Target, ribosomal protein L7Ae from Alicyclobacillus: MPDAAAVLSLLGMARRARAAIDGQDRILAAISSGQAKLVIVAFDSGLNGRKKMFDKTSYYHVPIVEFGDKAELGKAIGRKEAAAIAIVEDGFANKLRSRIGETLGGGAFDENSSV

Starting antibody Fv: VH: EVQLVESGGGLVQPGGSLRLSCATSGFTFSDYEMSWVRQPPGKALEWLGFITSKADGETTEYSASVKGRFSISRDNSQSILYLQMNTLRAEDSATYYCARSEEDNFAMDYWGQGTSVTVSS VL: DIVMTQSPSSLAVSAGEKVTMSCKSSQSLLRSSNKKNFLAWYQQKPGQSPKLLIYWASTRASGVPDRFTGSGSGTDFTLTINGVQAEDLAVYYCKQDYLLATFGGGTKLELK

Predicted complex (target, then binder):
């Protein structure tokens, strides 16, 4: 999808700017410390890791959304795969929320894509 | 001494293709993000795209003006940056520069001398 | 895309004068994570490649004379040349690196 490609491109820009973190422990720490402004979880992420992300973001009031698969997220940030990505910069987080909302049909961020 | 030398420019017809090279020396090429920038005669500089370092995955991004027509690649073993230009148009006529970007600030601290591309019938 | 607007498009001054030129962005260039403005200034003398003068809005690149000063934050930035010299004849460009890079239209400095 062209809209999905725009999201992945923006994730790559965030990574280049050192505003995107991958790795479960680093993401959980960023959520707890208040650095995480948005968390993106891959559709095919593992059940335990997914639960930890949703629980932690809920407790700390960090926006969370499911988008893409592990291979797509990984490629966007220069990795083979990534189960989740945390955005730690407001500007990128706001742009990503806007682009993901457009791709997912403009619904609330608690809606999940089935693709 | 850091050096960047572009080559491969010339005269080409509309709809044609051209590949530019940027030979580099004096630094560890694979550690740096590299960019292409162009300047039509008498006009402002226009950023075209970048390719990230080896450590950052060699990912590319492009300006809207060239996305889909131009592609950037790098040969880290030869320390050469490339720009593949397809479906060329008259408005692509310019001097083309390669530039090295600093990791933390992204400023282009070293530039080549440029190579001229003219797209004309 | 972030639009960069430079003004004036040209100006002419005598050697030794102080000049200022403006660069404005369509959105903030301040990155919240490190508090840096991703704005650089470049000098391009006639017939030459661009040369980096200033990065992070106010930090001079190596070898750049003290007479060049960058200032500003967010969306409004200024390049100041204190005591213009004959060798400063050039077009000056600002460039943002907050997102995909974009240059301003340039300010041409002419000397008498």
């Amino acid at each position: 999808m062209p809209d999905a490609a725009a999201v992945l491109s923006l994730l790559g820009m965030a990574r280049r700017a050192r505003a995107a973190i991958d790795g479960q422990d680093r993401i959980l720490a960023a959520i707890s410390s208040g650095q995480a402004k948005l968390v993106i979880v891959a559709f095919d992420s593992g059940l335990n890791g997914r639960k930890k992300m949703f629980d932690k973001t809920s407790y700390y009031h960090v926006p969370i959304v499911e988008f893409g698969d592990k291979a797509e997220l990984g490629k966007a940030i220069g990795r083979k795969e990534a189960a989740a990505i945390a955005i730690v910069e407001d500007g990128f987080a706001n742009k990503l929320r806007s682009r993901i909302g457009e791709t997912l049909g403009g619904g609330a961020f608690d809606e999940n894509s089935s693709v | 001494e850091v050096q960047l030398v572009e080559s491969g420019g010339g005269l080409v017809q509309p709809g044609g293709s051209l590949r530019l090279s940027c030979a580099t020396s004096g630094f560890t090429f694979s550690d740096y993000e590299m960019s292409w920038v162009r300047q039509p005669p008498g006009k402002a500089l226009e950023w075209l795209g970048f390719i990230t370092s080896k450590a950052d995955g060699e990912t590319t991004e492009y300006s809207a003006s060239v996305k889909g027509r131009f592609s950037i690649s790098r040969d880290n073993s030869q320390s050469i940056l490339y720009l593949q230009m397809n479906t060329l148009r008259a408005e692509d006529s310019a001097t083309y520069y390669c530039a090295r970007s600093e990791e933390d600030n992204f400023a282009m601290d070293y530039w080549g001398q440029g190579t001229s591309v003219t797209v004309s019938s | 895309d972030i639009v960069m607007t430079q003004s004036p498009s040209s100006l002419a001054v005598s050697a030794g004068e102080k000049v200022t030129m403006s660069c404005k962005s369509s959105q903030s260039l301040l990155r919240s994570s490190n508090k840096k403005n991703f704005l650089a200034w470049y000098q391009q003398k006639p017939g030459q490649s661009p040369k980096l003068l200033i990065y992070w809005a106010s930090t001079r690149a190596s070898g750049v004379p003290d007479r060049f000063t960058g200032s500003g934050s967010g969306t409004d930035f200024t390049l100041t040349i204190n005591g213009v010299q004959a060798e400063d004849l050039a077009v000056y460009y600002c460039k943002q690196d907050y997102l995909l890079a974009t240059f301003g239209g340039g300010t041409k400095l002419e000397l008498k």

The site combined a helical stretch of the target (Ser9, Met13, Arg15, Arg16, Ala17), the loop residue Arg18 just beyond it, and a second patch around Glu89, Asp90, Phe92 and Lys95. Numbering is sequential along each chain, not by an antibody scheme. All structures and binding outcomes here came from computational prediction, not measurement. Each design was compared with the best so far, called the parent.

The first design had light-chain threonine in place of Ser32, glutamine in place of Leu99 and threonine in place of Leu100. Ser32 had hydrogen-bonded to target Glu89 and Asp90, Leu99 had rested on target Phe92 and Lys95, and Leu100 on target Met13. It ranked far worse, with no reliable binding pose. Making two hydrophobic contacts polar may have contributed, as may the extra bulk at position 32.

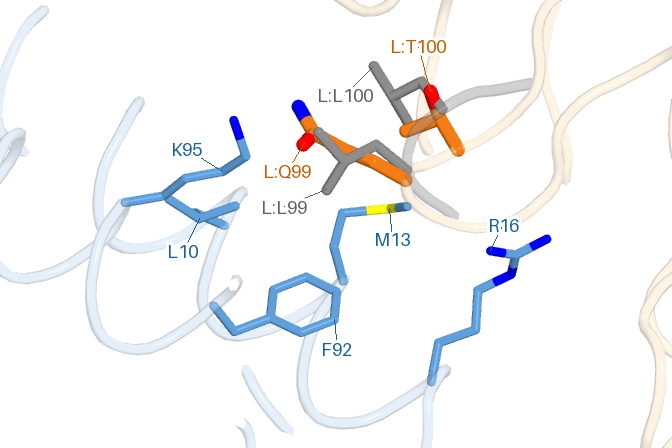
Light-chain Gln99 and Thr100 overlaid on the parent's pose near target Met13, Phe92 and Lys95, with old side chains gray, new ones orange and target residues blue. Here and below, any dashes link polar atoms that lie close in one sampled model; some don't hold up in repeat predictions, and the text doesn't count them.

Next came light-chain arginine in place of Leu30, glycine in place of Ser32 and arginine in place of Tyr98. Leu30 had grazed target Glu89, while the other two had hydrogen-bonded to it. The set was predicted to weaken binding greatly, and no dependable pose emerged. Added positive charge apparently could not replace two well-placed hydroxyls.

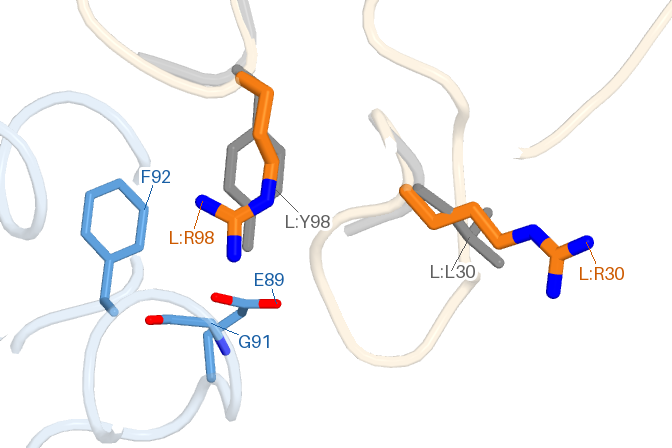
Light-chain Arg98 and Arg30 overlaid on the parent's pose near target Glu89 and Phe92.

Light-chain isoleucine in place of Arg31, which had lain against target Glu89, was paired with asparagine in place of the hydrogen-bonding Ser32. This was expected to hurt badly. The pose was too uncertain to read, though asparagine may be too long to reproduce serine's bonds.

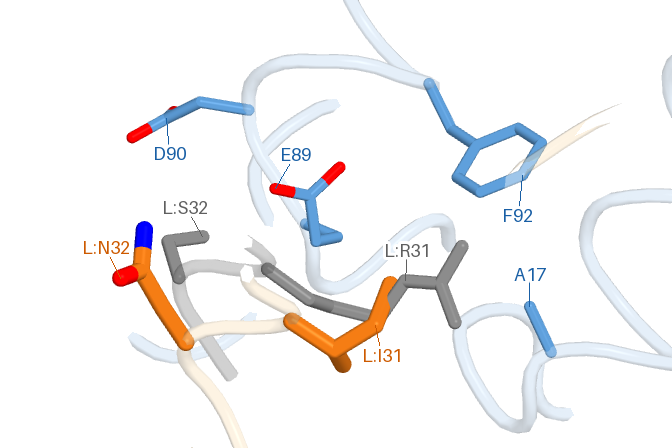
Light-chain Ile31 and Asn32 with target Glu89 and Asp90.

Another design combined heavy-chain phenylalanine in place of Asp56 with light-chain alanine in place of Ser33 and phenylalanine in place of Tyr98. Asp56 had formed a salt bridge with target Arg18, Ser33 had brushed target Val88 and Glu89, and Tyr98 had bonded to that glutamate. The result ranked far worse and could not be placed reliably. Losing the tyrosine hydroxyl was one plausible cause among the three.

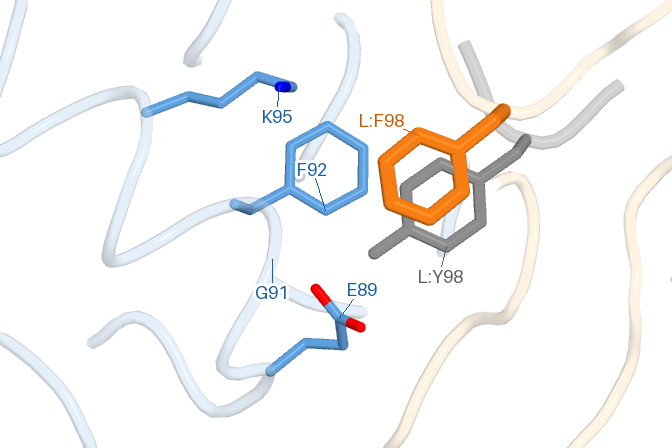
Light-chain Phe98 with target Glu89, Phe92 and Lys95.

In heavy-chain CDR-H2, arginine went in place of Thr52 and leucine in place of Gly57, which had only skimmed target Arg16 and Gly78, respectively. The pair was predicted to weaken binding. Arg52 reached target Gly12 and Leu57 met target Arg79, but light-chain Ser32 lost its bond to the target's Asp90 backbone. The larger side chains may have nudged the antibody out of position.

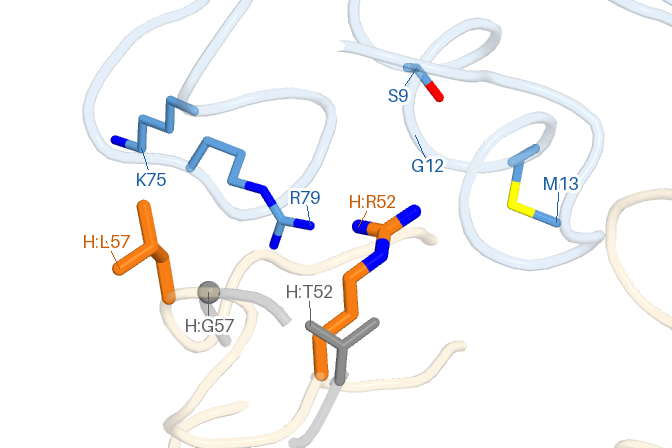
Heavy-chain Leu57 and Arg52 near target Gly12 and Arg79, with the parent overlaid on the new pose.

The same loop then received tryptophan in place of Phe50, which had covered target Met13 and Arg16, and leucine in place of Asp56, the partner of target Arg18. This design ranked better and became the parent. Trp50 kept both contacts, while Leu56 gave up the salt bridge and lightly met target Ile77 and Gly78. Heavy-chain Thr52 settled against target Arg16, and light-chain Leu99 against target Met13. A broader ring plausibly suited those long side chains, although neither mutation was tested alone.

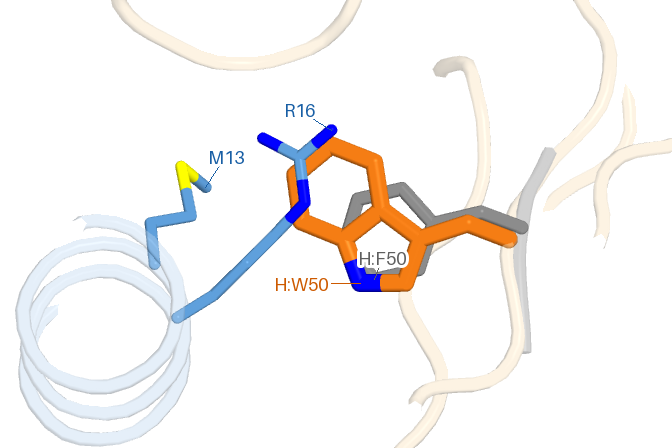
Heavy-chain Trp50 with target Met13 and Arg16.

Heavy-chain CDR-H3 was given glutamine in place of Glu103, which had touched and salt-bridged target Arg18, and tyrosine in place of Phe106, which had sat against target Arg16 and Ala17. Together they were expected to hurt. Tyr106 added hydrogen bonds to both arginines and light-chain Asp97 engaged target Arg16, but Gln103 held Arg18 only through a backbone bond. Heavy-chain Asp104 also lost its salt bridge there, and the new bonds probably did not repay the lost charge pairing.

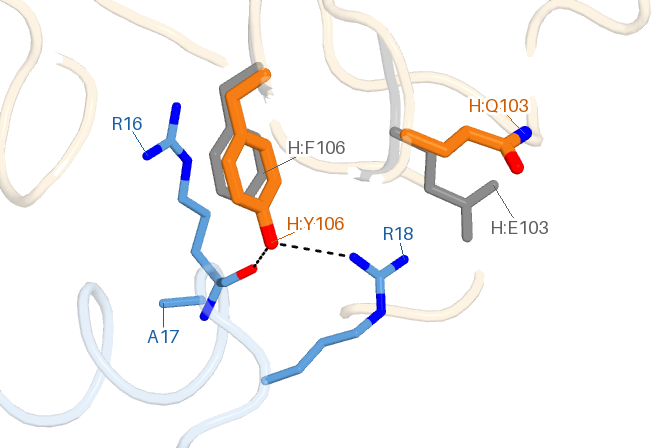
Heavy-chain Tyr106 and Gln103 with target Arg16, Ala17 and Arg18.

Light-chain CDR-L1 took leucine in place of Arg31, a neighbor of target Glu89, and arginine in place of Asn34, which had made no steady contact. The prediction was for stronger binding, and both were carried forward. Leu31 still lay against Glu89, light-chain Ser33 gained hydrogen bonds to it, and light-chain Phe38 reached target Ala17. A better-seated loop could explain the gain, which came despite a few lost heavy-chain contacts and Arg34 sitting near the like charge of target Arg18.

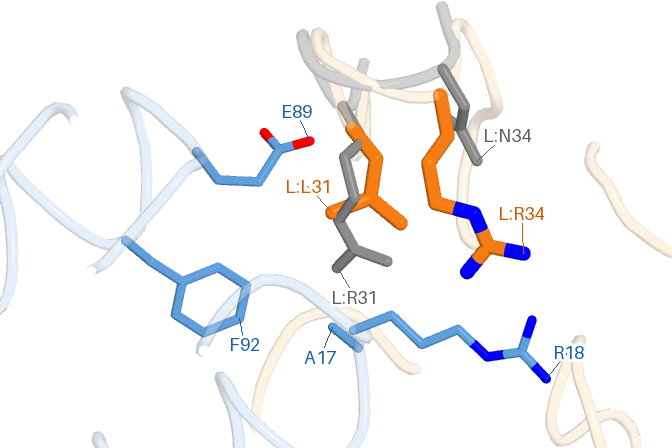
Light-chain Leu31 and Arg34 with target Arg18 and Glu89.

The following design changed three residues with no steady target contact: heavy-chain aspartate in place of Glu102, and light-chain tyrosine in place of Leu30 and glutamine in place of Ala101. It ranked better and took over as parent. Asp102 stayed clear of the target, while Tyr30 only brushed target Glu89 and Gln101 target Arg16. Heavy-chain Thr52, Glu103 and Phe106 gained contacts along target residues 16 to 18, as the recent light-chain Ser33 and Phe38 contacts faded. Any benefit was probably indirect, since the new side chains' own contacts did not explain it.

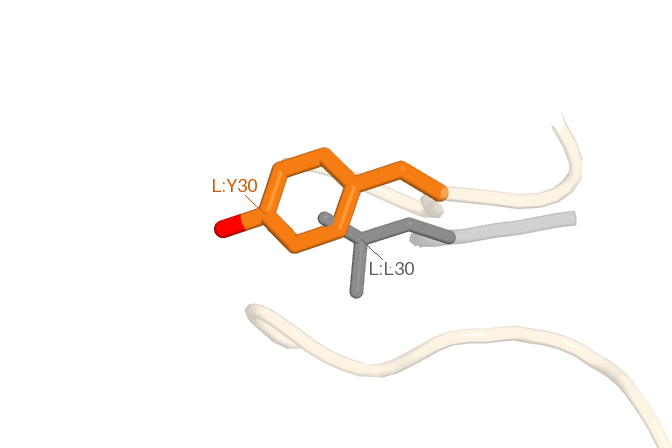
Light-chain Tyr30, with no target residue close enough to be drawn.

Light-chain glutamate in place of Ser32 was then tried with aspartate in place of Leu100. Ser32 now made several hydrogen bonds to target Glu89 and Asp90, and Leu100 still leaned on target Met13. Predicted binding weakened sharply. Glu32 kept only a backbone bond to Glu89, and Asp100 remained against the methionine. One acid was likely repelled by the target's two, while the other was probably costly to bury.

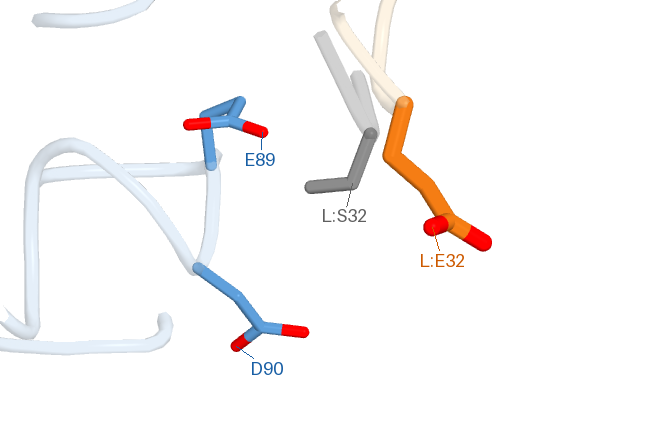
Light-chain Glu32 with target Glu89 and Asp90.

Heavy-chain phenylalanine in place of Trp50 and glutamate in place of Leu56 came with light-chain glutamate in place of Leu99. In the parent, Trp50 had covered target Met13 and Arg16, Leu56 had met target Arg15, and Leu99 had spanned target Met13 and Lys95. The combination ranked far worse. Phe50 kept the same partners, and there were new salt bridges from Glu56 to target Arg15 and Arg18 and from Glu99 to target Lys95 and Arg99. However, heavy-chain Thr52 and Phe106 lost contacts. Exposed salt bridges compete with water and may have been worth less than the packing surrendered.

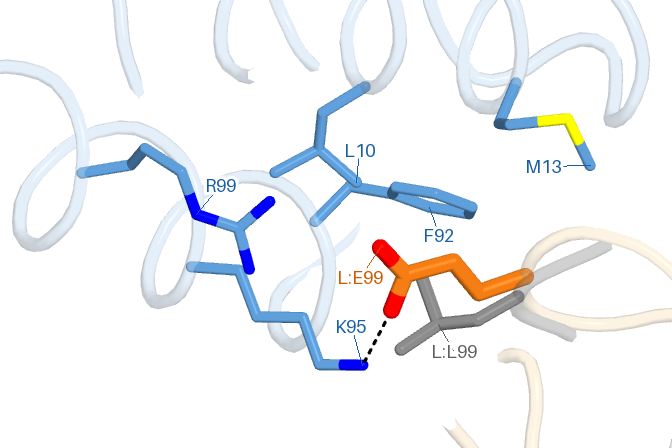
Light-chain Glu99 with target Met13, Lys95 and Arg99.

Heavy-chain aspartate in place of Glu33 and isoleucine in place of Thr59 accompanied light-chain arginine in place of Ser32. Glu33 had salt-bridged target Arg16, Thr59 had skimmed target Lys75 and Gly78, and Ser32 had held target Glu89 and Asp90. These mutations were expected to hurt severely, and no trustworthy pose was found. The shorter acid may have fallen short of Arg16, or arginine may have been too bulky for the serine's niche.

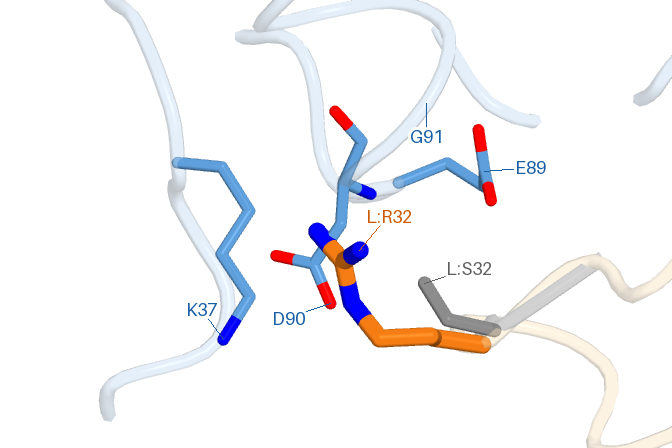
Light-chain Arg32 overlaid on the parent's pose near target Glu89 and Asp90.

Heavy-chain tyrosine in place of Phe106 returned, now with light-chain leucine in place of Phe38 and valine in place of Tyr98. Phe106 had lain along target Arg16, Ala17 and Arg18, and Phe38 had grazed the first two. Tyr98 had touched target Glu89, Phe92 and Lys95, hydrogen-bonding to Glu89 and the Phe92 backbone. The design ranked worse. Tyr106 bonded to the target's Arg16 backbone but left Arg18, Leu38 had no steady contact, and Val98 scarcely reached Phe92. Light-chain Ser32 also lost its bonds to target Asp90, suggesting that the tyrosine had supported the whole patch.

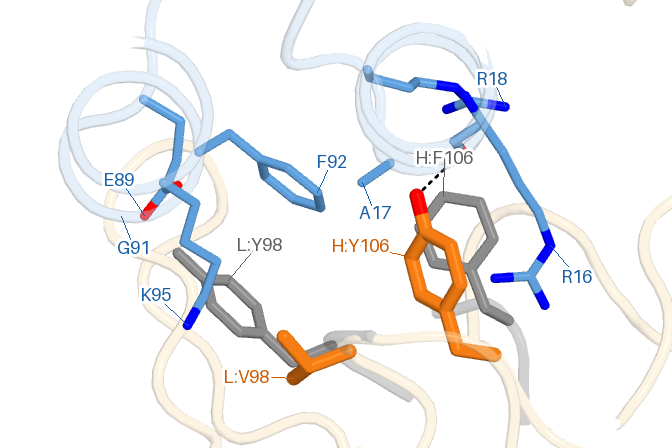
Heavy-chain Tyr106 and light-chain Val98 with target Arg16, Ala17, Glu89 and Phe92.

Light-chain CDR-L3 next had leucine in place of Tyr98, with its many contacts around target Glu89 and Phe92, and lysine in place of Leu100, beside target Met13. A large loss of binding was predicted. Leu98 touched only Phe92 and made no hydrogen bonds, while Lys100 stayed against Met13. Hydrophobic bulk seemed no substitute for the tyrosine, and a charge probably suited the methionine poorly.

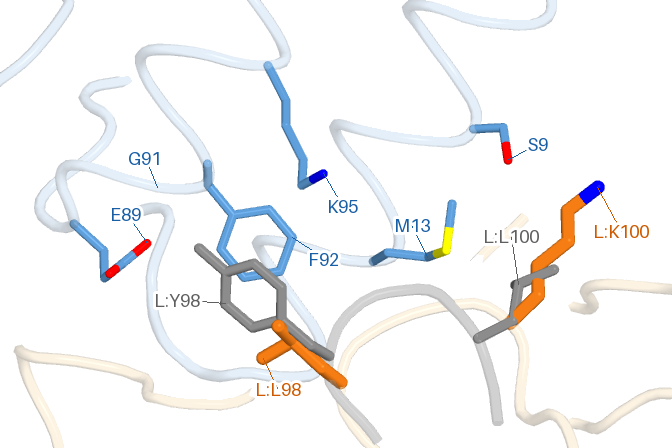
Light-chain Leu98 and Lys100 with target Met13, Glu89 and Phe92.

Heavy-chain glutamate in place of Ala55, which had brushed target Arg79, was combined with light-chain arginine in place of Tyr98, the partner of target Glu89, Phe92 and Lys95. This ranked far worse. Glu55 found no steady contact. Arg98 salt-bridged Glu89 and touched Phe92, but lost the backbone bond and the Lys95 contact, while light-chain Ser32 loosened its hold on target Asp90. Matching the charge apparently did not make up for the tyrosine's fit.

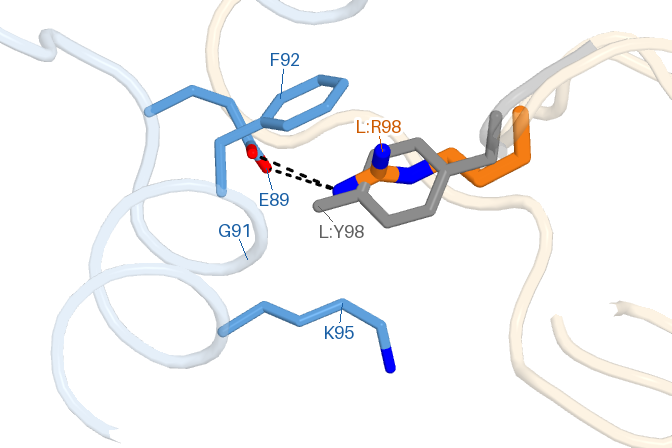
Light-chain Arg98 with target Glu89, Phe92 and Lys95.

The best design overall carried heavy-chain Trp50, Leu56 and Asp102 with light-chain Tyr30, Leu31, Arg34 and Gln101. It ranked far better than the start, with a confidently predicted interface.

Final sequence: VH: EVQLVESGGGLVQPGGSLRLSCATSGFTFSDYEMSWVRQPPGKALEWLGWITSKALGETTEYSASVKGRFSISRDNSQSILYLQMNTLRAEDSATYYCARSDEDNFAMDYWGQGTSVTVSS VL: DIVMTQSPSSLAVSAGEKVTMSCKSSQSLYLSSRKKNFLAWYQQKPGQSPKLLIYWASTRASGVPDRFTGSGSGTDFTLTINGVQAEDLAVYYCKQDYLLQTFGGGTKLELK

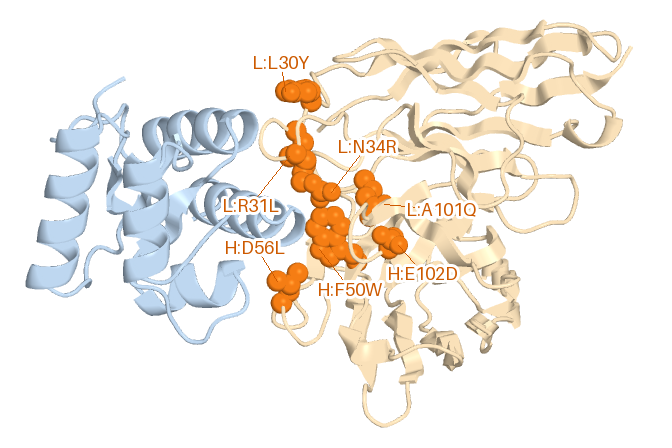
The whole final complex, with the target pale blue, the antibody pale orange and side chains that differ from the start as orange spheres.

Since mutations always came in groups, single-position lessons remain inferences. At target Glu89, Asp90, Phe92 and Lys95, the predictions favored a small hydroxyl at light-chain Ser32 and a hydrogen-bonding aromatic at light-chain Tyr98, and every design replacing either ranked lower. Around target Met13 they favored hydrophobic cover from heavy-chain Trp50 and light-chain Leu99 and Leu100. Target Arg16 and Arg18 were best served by heavy-chain Phe106 together with the acids Glu33, Glu103 and Asp104, with heavy-chain Leu56 against neighboring target Arg15. The predictions argued against putting polar or charged groups beside the methionine, enlarging heavy-chain positions 52 and 57 together, and trading snug packing for extra salt bridges.